User: The target is a bacteriophage protein from Burkholderia.

Target sequence: MLTRDYVERELSHIQRMVAMLESDSGTKAYLPGAARVSCPSYWRGRIEALLSTPDMPRHARKISETLLVKIDGMEARFAARASARR

Starting antibody Fv, numbered sequentially along each chain: VH: EVQLVESGGGLVQPGRSLRLSCTASGFTISGIYFSWVRQAPGKGLEWVAEIFDGSDYLHTEYAESVKGRFTISRDDSKSIVYLQMNSLRTEDTALYYCTRDDGSTFVDIDDSFDYMDVWGKGTTVTVSS VL: DIQMTQSPSSVSASVGDRVTITCRASQSVSNYLNWYQQKPGKAPKLLIYAASSLYSGVPSRFSGSGSGTDFTLTISSLQPEDFASYFCQQDYSTTYTFGGGTKVEME

Predicted complex (target, then binder):
Amino acid sequence: MLTRDYVERELSHIQRMVAMLESDSGTKAYLPGAARVSCPSYWRGRIEALLSTPDMPRHARKISETLLVKIDGMEARFAARASARR
Amino acid sequence: EVQLVESGGGLVQPGRSLRLSCTASGFTISGIYFSWVRQAPGKGLEWVAEIFDGSDYLHTEYAESVKGRFTISRDDSKSIVYLQMNSLRTEDTALYYCTRDDGSTFVDIDDSFDYMDVWGKGTTVTVSS
Amino acid sequence: DIQMTQSPSSVSASVGDRVTITCRASQSVSNYLNWYQQKPGKAPKLLIYAASSLYSGVPSRFSGSGSGTDFTLTISSLQPEDFASYFCQQDYSTTYTFGGGTKVEME
């Protein structure tokens, strides 16, 4: 069971990382040993885990759901770029 | 200009159905929260339902008083939010407002606040035999 | 659901009076508490969010205070346009709830 403090800290961390990916020119995504964290789908999984928390406050749920929308946009751009390069 | 316009209200008998529409203009409705809030004559405000819809994610919530009878939905291509009201009761008689949560948030979770910043003028539903 | 108890249900006041309205939550809502003003025949308007933050364009005679379960809206010097109904609303839980309202009317 996740505590409220953990949920809020985790969400704040995820929010910062998604903001970095959202500003993405592709260059920040090339961190050694961090390839998974440069994929929007990795952060989707962590957000979905938080959304499963019982008694999640509304503001935390709203931020989580708003981040999922941002991730949808990033995944669409990644798919479009992959297709164009091939 | 940001605007919400409700329609579809009317006089109906108990047990019947009615569908309300909320037409949004001046903004893109994808990724934004919408609610229905009602006000019985001479009474206070009662939140009814909420919807949030991203392309791969849908969340709806309902007040206990309407759960199982009302369904909130949206059509982003038409910029419309709907409230399907089935099995109507006399206590559903009210002015129904469509509302938007602005969705404005800062980066910090401690600065994220929810409030209904845009309201329509409402549409009247009267359930009477 | 979180119950919001608002008092008084009505108050008679004169222009220039200090008016205080209270709102009590059945459990803590932290500072996730909003205040709305509604004039007859009109949609509600946001006054205060986050318990004490004044919404843009709202006169400074309105102020909010409190956290947890007990909240107060104060109008420091009532103006003719302030005769209206006032509602608190919690946005802490996934289901919004409003207080029953307070009608401020001319004495």

All structures and binding outcomes here are computed predictions, not measurements.

How does the first step, VH S30->I, change affinity for the target?

Model: It probably raises it, so this becomes the working design. The starting antibody has no reliable pose, and I30, in CDR-H1, makes no lasting target contact, so contacts don't explain the gain.

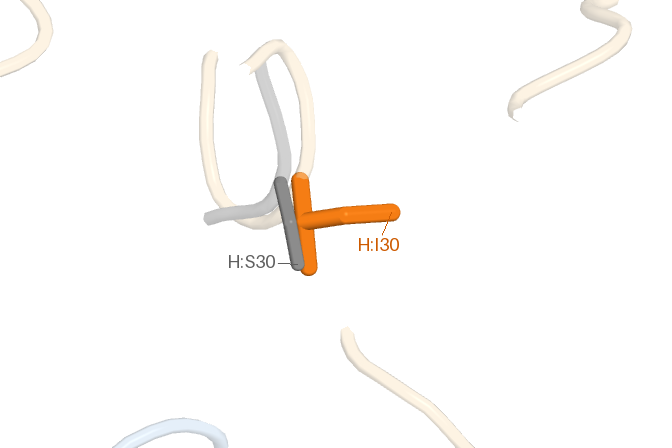
VH S30->I, old side chain gray and new orange, with no target residue (blue in other close-ups) near enough to draw. Each close-up shows one of several predicted models, with close polar atoms joined by dashes; a bond that most other predictions lack is treated as absent in the text.

User: If VH E50->D is made, does binding suffer?

Model: Yes, predicted binding suffers badly, so E50 stays. This CDR-H2 glutamate forms a salt bridge with target R58, while the variant has no dependable pose. Aspartate keeps the charge but is one carbon shorter, suggesting that reach matters.

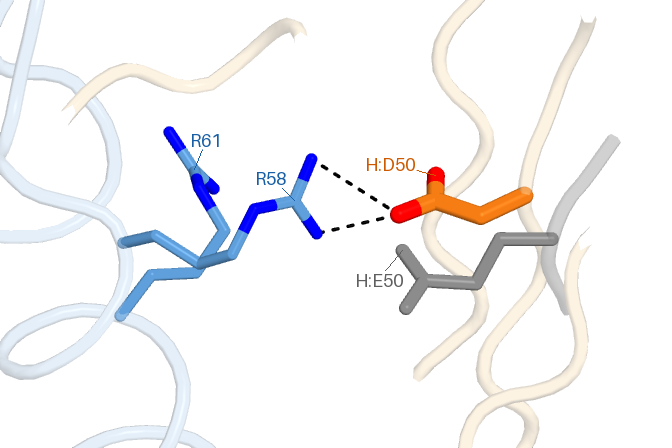
VH E50->D beside target R58 and R61.

User: Would a variant with VH G31->E, E50->M and S112->Q bind less well than the working design?

Model: Yes, far less well in the prediction, with no clear placement. In the working design, G31 grazes target V69, and S112 in CDR-H3 rests against target I63. Uncharged methionine cannot replace E50's salt bridge, a plausible cause, though the mutations aren't separated.

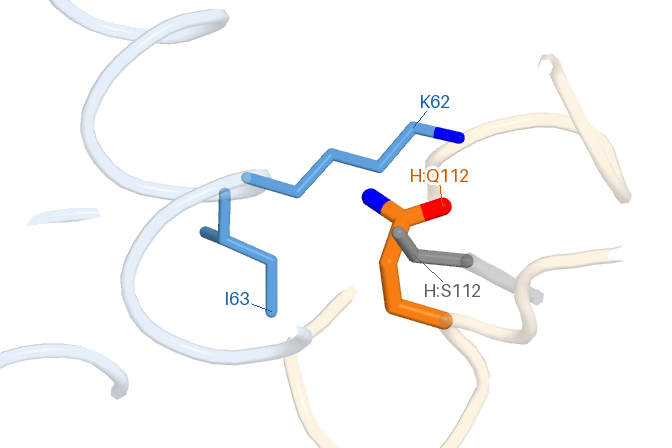
VH S112->Q beside target K62 and I63.

User: Can you tell me whether VH D56->S, H59->Y and D114->Y damage the interface?

Model: Yes, binding likely suffers, and the pose becomes uncertain. Beforehand, D56 brushes target D72, VH H59 hydrogen-bonds to target R61, and D114 pairs with target R58. Losing those polar partners may be the cost.

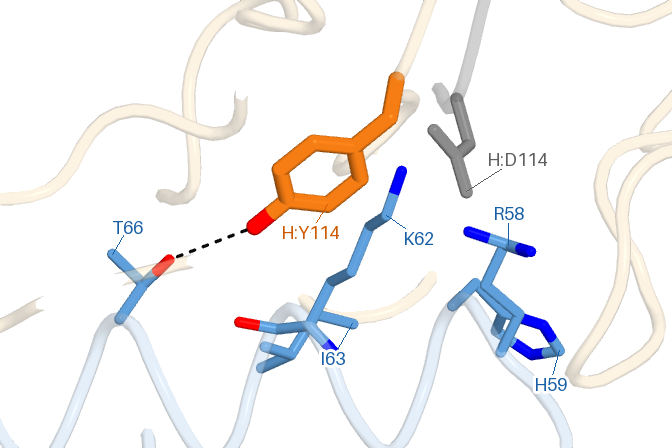
VH D114->Y with target residues including R58, H59 and K62.

User: Does combining VH G103->V with VL T94->D and Y96->L improve or worsen binding?

Model: It improves predicted binding, and all three are carried forward. In CDR-L3, T94 hardly reaches target R58 and R61, whereas D94 forms salt bridges with both. L96 still lies against R58 but loses the tyrosine's hydrogen bond, and V103 gains light contact with target K62 and T66. Elsewhere, VH Y33 gains a hydrogen bond to R61, and VL Y92 loses a backbone one to R58. The added charge pairing may drive the gain, but it isn't isolated.

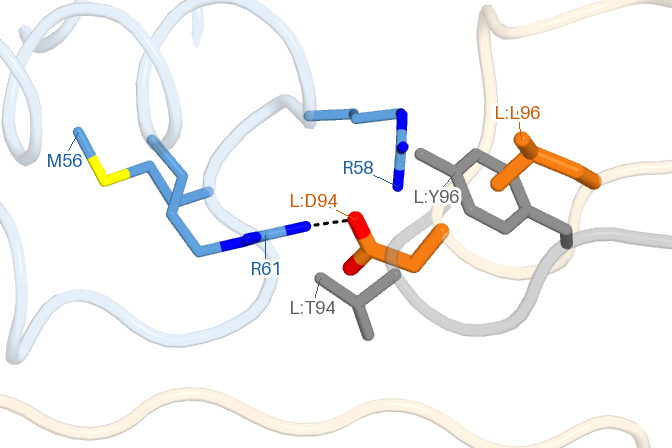
VL T94->D and Y96->L beside target M56, R58 and R61.

User: How does VH S112->R change affinity?

Model: It probably leaves it about unchanged, so S112 stays. Either side chain sits against target I63, and the added charge finds no evident partner.

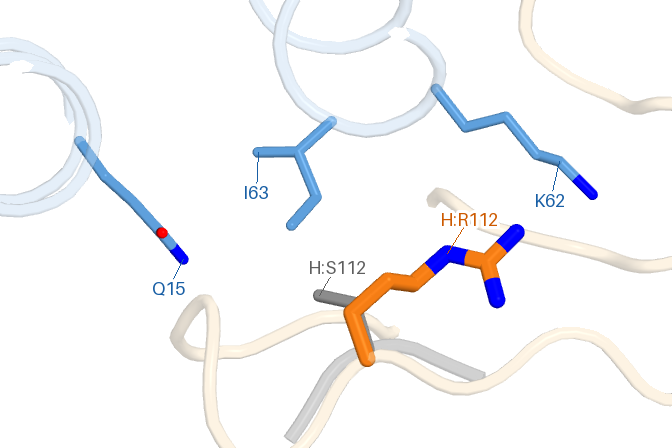
VH S112->R beside target Q15, K62 and I63.

User: If the next step makes VH V107->D and D108->S plus VL Y92->L, does binding suffer?

Model: Yes, it is expected to, and no trustworthy pose emerges. V107 and D108 only skim target Q15, while Y92 hydrogen-bonds to target R4. Losing that bond could contribute, as could moving a charge within CDR-H3.

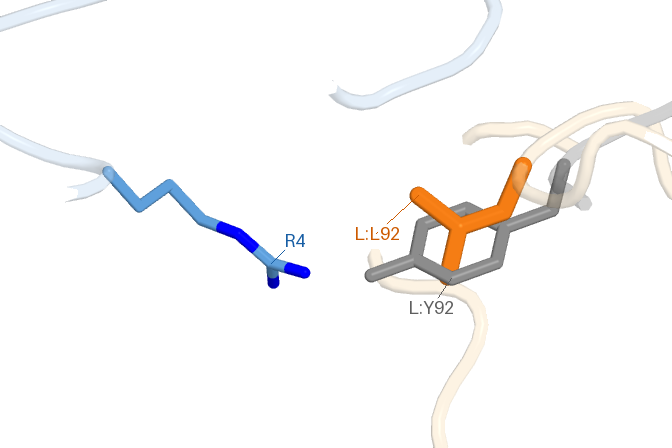
VL Y92->L beside target R4.

User: Would the VH I109->H variant bind less well?

Model: Yes, less well, as modelled. I109 in CDR-H3 nestles against target E8, L11 and I63, with a backbone hydrogen bond to Q15. Histidine holds none of these, and VH Y33 stops packing against target E65. This partly hydrophobic patch seems to prefer an aliphatic side chain.

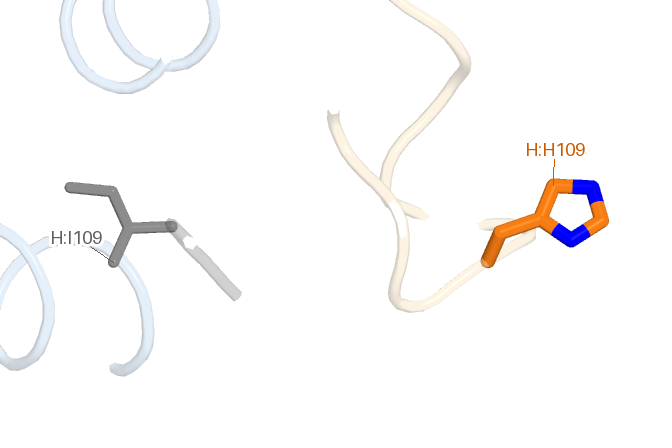
VH I109->H, with the old binder laid onto the new pose and no target residue near enough to draw.

User: Do VH D114->G with VL D91->L and D94->N damage the interface?

Model: Yes, binding likely suffers greatly, leaving no credible pose. D114 forms salt bridges with target R58 and K62, D94 does so with R58 and R61, and D91 grazes R58. Removing three acids presumably leaves this basic patch poorly matched.

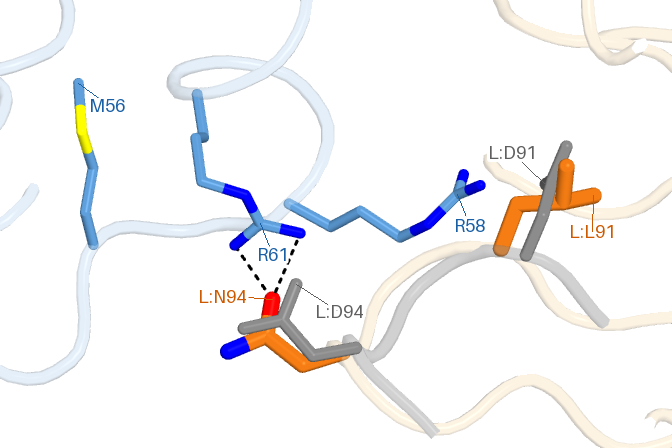
VL D94->N and D91->L beside target M56, R58 and R61.

User: Does VL D91->Y improve or worsen binding?

Model: It worsens predicted binding. The position trades a glancing contact with target R58 for packing against target H59. New hydrogen bonds appear elsewhere, while VH Y57 loses contact with target L68. These mixed changes don't clearly explain the decline.

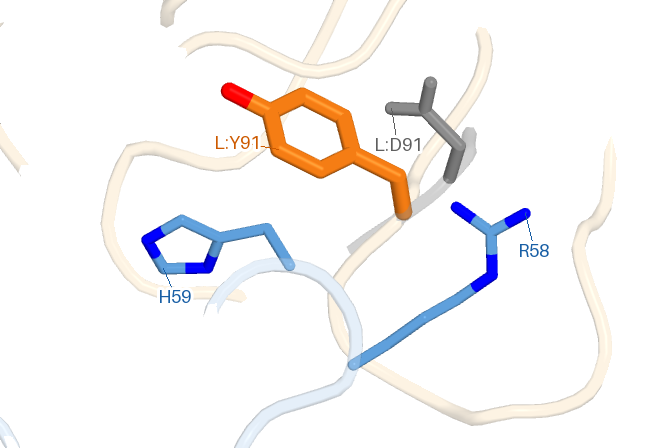
VL D91->Y beside target R58 and H59.

User: How do VH Y33->F and F52->A with VL D91->T change affinity?

Model: They probably lower it sharply, and the pose is unresolved. Y33 hydrogen-bonds to target R61 and E65, F52 covers target E65 and V69, and D91 makes little contact. The missing hydroxyl and ring are both plausible causes.

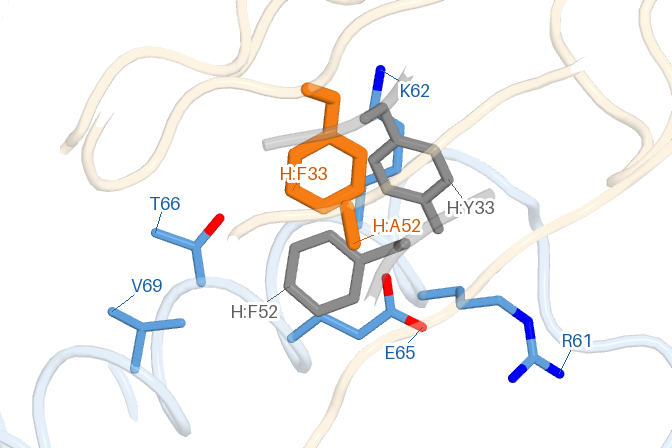
VH Y33->F and F52->A with target residues including R61, E65 and V69.

User: If VH F52->N is made alone, does binding suffer?

Model: Yes, computed binding falls steeply, with no reliable placement. Small, polar asparagine probably cannot replace the broad ring lying against target E65 and V69.

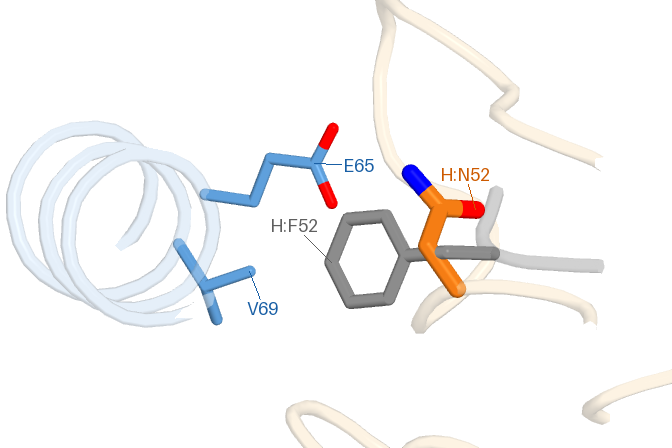
VH F52->N beside target E65 and V69.

User: Would VH E50->D bind less well on the current working design?

Model: Yes, it is predicted to. E50 now bridges target R58 and R61, whereas D50 reaches only R58. New hydrogen bonds elsewhere, to target R44, H59 and K62, apparently don't make up for the shorter side chain.

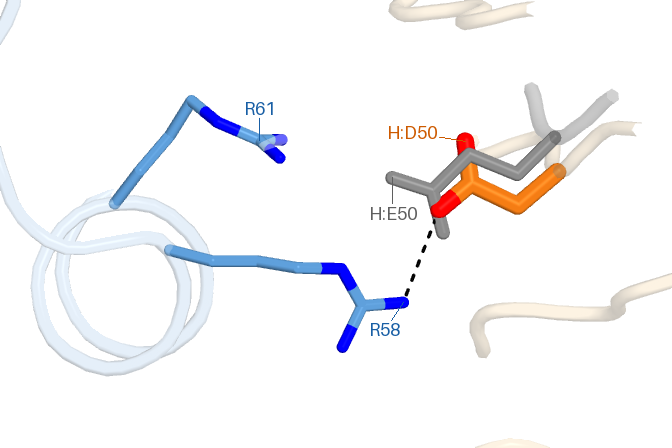
VH E50->D beside target R58 and R61.

User: Can you tell me whether VH V107->S and I109->N with VL L96->Y damage the interface?

Model: Yes, binding likely suffers heavily, and no convincing pose remains. V107 only brushes target Q15, and L96, against target R58, reverts to its original tyrosine. Making I109 polar beside target L11 and I63 is a likely cause, given the histidine result, but isn't isolated here.

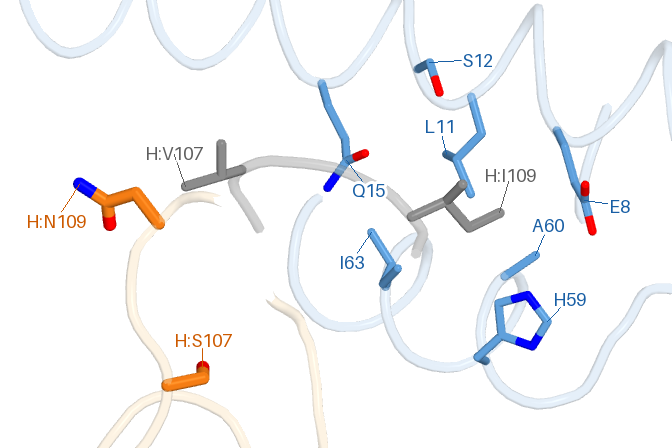
VH I109->N and V107->S, laid onto the earlier design's pose, with target residues including E8, L11, Q15 and I63.

User: Does VH G54->V improve or worsen binding?

Model: It improves modelled binding and joins the working design. Glycine at this CDR-H2 position makes no stable contact, while valine meets target L68 and V69, probably burying hydrophobic helix surface.

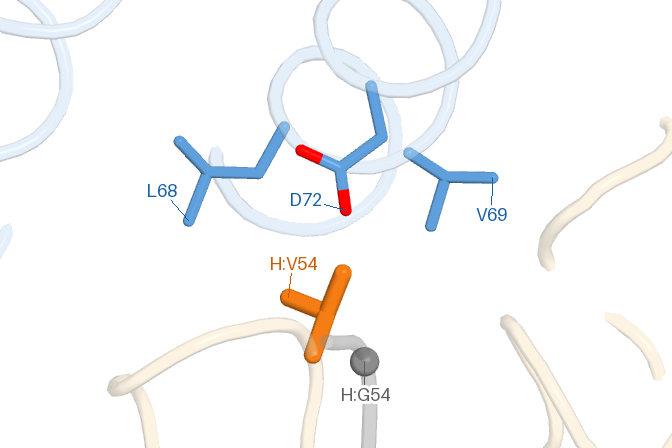
VH G54->V beside target L68, V69 and D72.

User: How do VH D53->G and S112->Y with VL D91->Y change affinity?

Model: They probably raise it, and all three are kept. Y112 lies against target H59 and K62, where serine met I63. Position 53 still makes no steady contact, and Y91, like D91, just grazes target R58. VH F52 and V54 gain packing against target V69 and D72, respectively. The larger side chain at 112 or a more flexible CDR-H2 may help. VL D91->Y alone was unfavorable earlier, so it may just be a passenger.

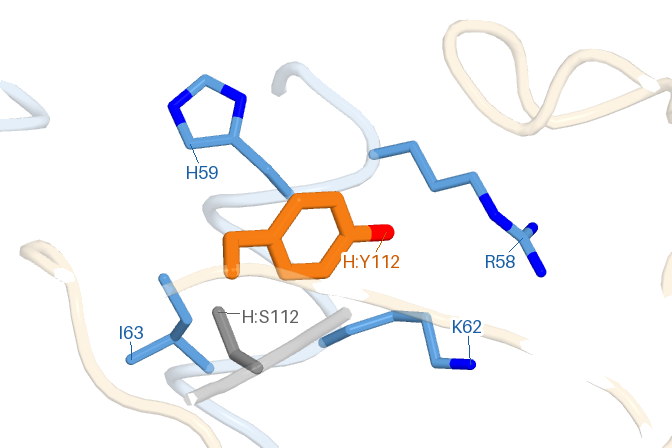
VH S112->Y beside target R58, H59, K62 and I63.

User: If VH E50->I and S55->N are made with VL Y92->F, does binding suffer?

Model: Yes, predicted binding drops severely, without a dependable pose, so the working design stands. E50 pairs with target R58, S55 hydrogen-bonds to target D72, and Y92 scarcely meets R58. Losing the glutamate is a likely contributor, consistent with its other replacements.

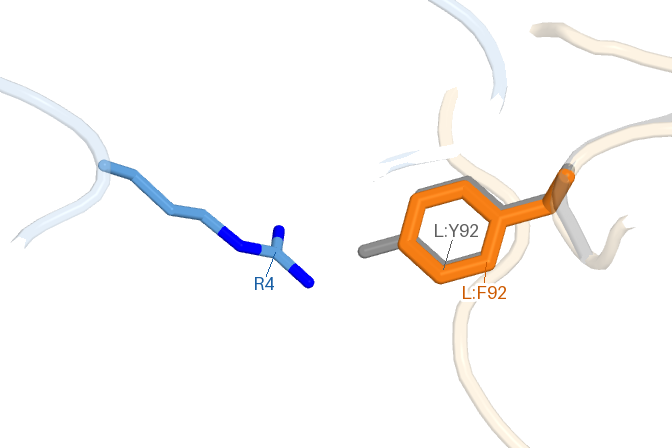
VL Y92->F, laid onto the earlier design's pose, beside target R4.

User: Which design is best overall?

Model: The one carrying VH S30->I, D53->G, G54->V, G103->V and S112->Y with VL D91->Y, T94->D and Y96->L. It is predicted to bind far better than the start, with moderate confidence in its interface.

Final sequences: VH: EVQLVESGGGLVQPGRSLRLSCTASGFTIIGIYFSWVRQAPGKGLEWVAEIFGVSDYLHTEYAESVKGRFTISRDDSKSIVYLQMNSLRTEDTALYYCTRDDVSTFVDIDDYFDYMDVWGKGTTVTVSS VL: DIQMTQSPSSVSASVGDRVTITCRASQSVSNYLNWYQQKPGKAPKLLIYAASSLYSGVPSRFSGSGSGTDFTLTISSLQPEDFASYFCQQYYSDTLTFGGGTKVEME

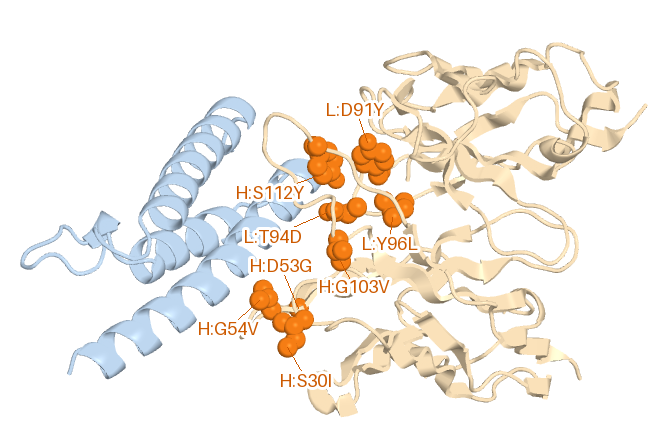
The final complex, target pale blue and binder pale orange, with side chains that differ from the start as orange spheres.

User: What does this target want from a binder?

Model: The predictions favor acids facing target R58, R61 and K62: VH E50, D101 and D114, and VL D94, with glutamate's full length at VH 50.

Along the target helix from E65 to D72, they favor aromatic rings at VH Y33, F52 and Y57, a small hydrophobic side chain at VH V54, and a hydrogen-bonding one at VH S55. Aliphatic VH I109 covers target E8 and L11, while VH Y112 covers target H59 and K62.

Single mutations support VH E50, F52, V54 and I109 most directly; the other positions rest on grouped mutations or modelled contacts. The predictions argue against shortening or neutralizing VH E50, stripping the acids around the basic patch, or putting polar side chains at VH 52 or 109.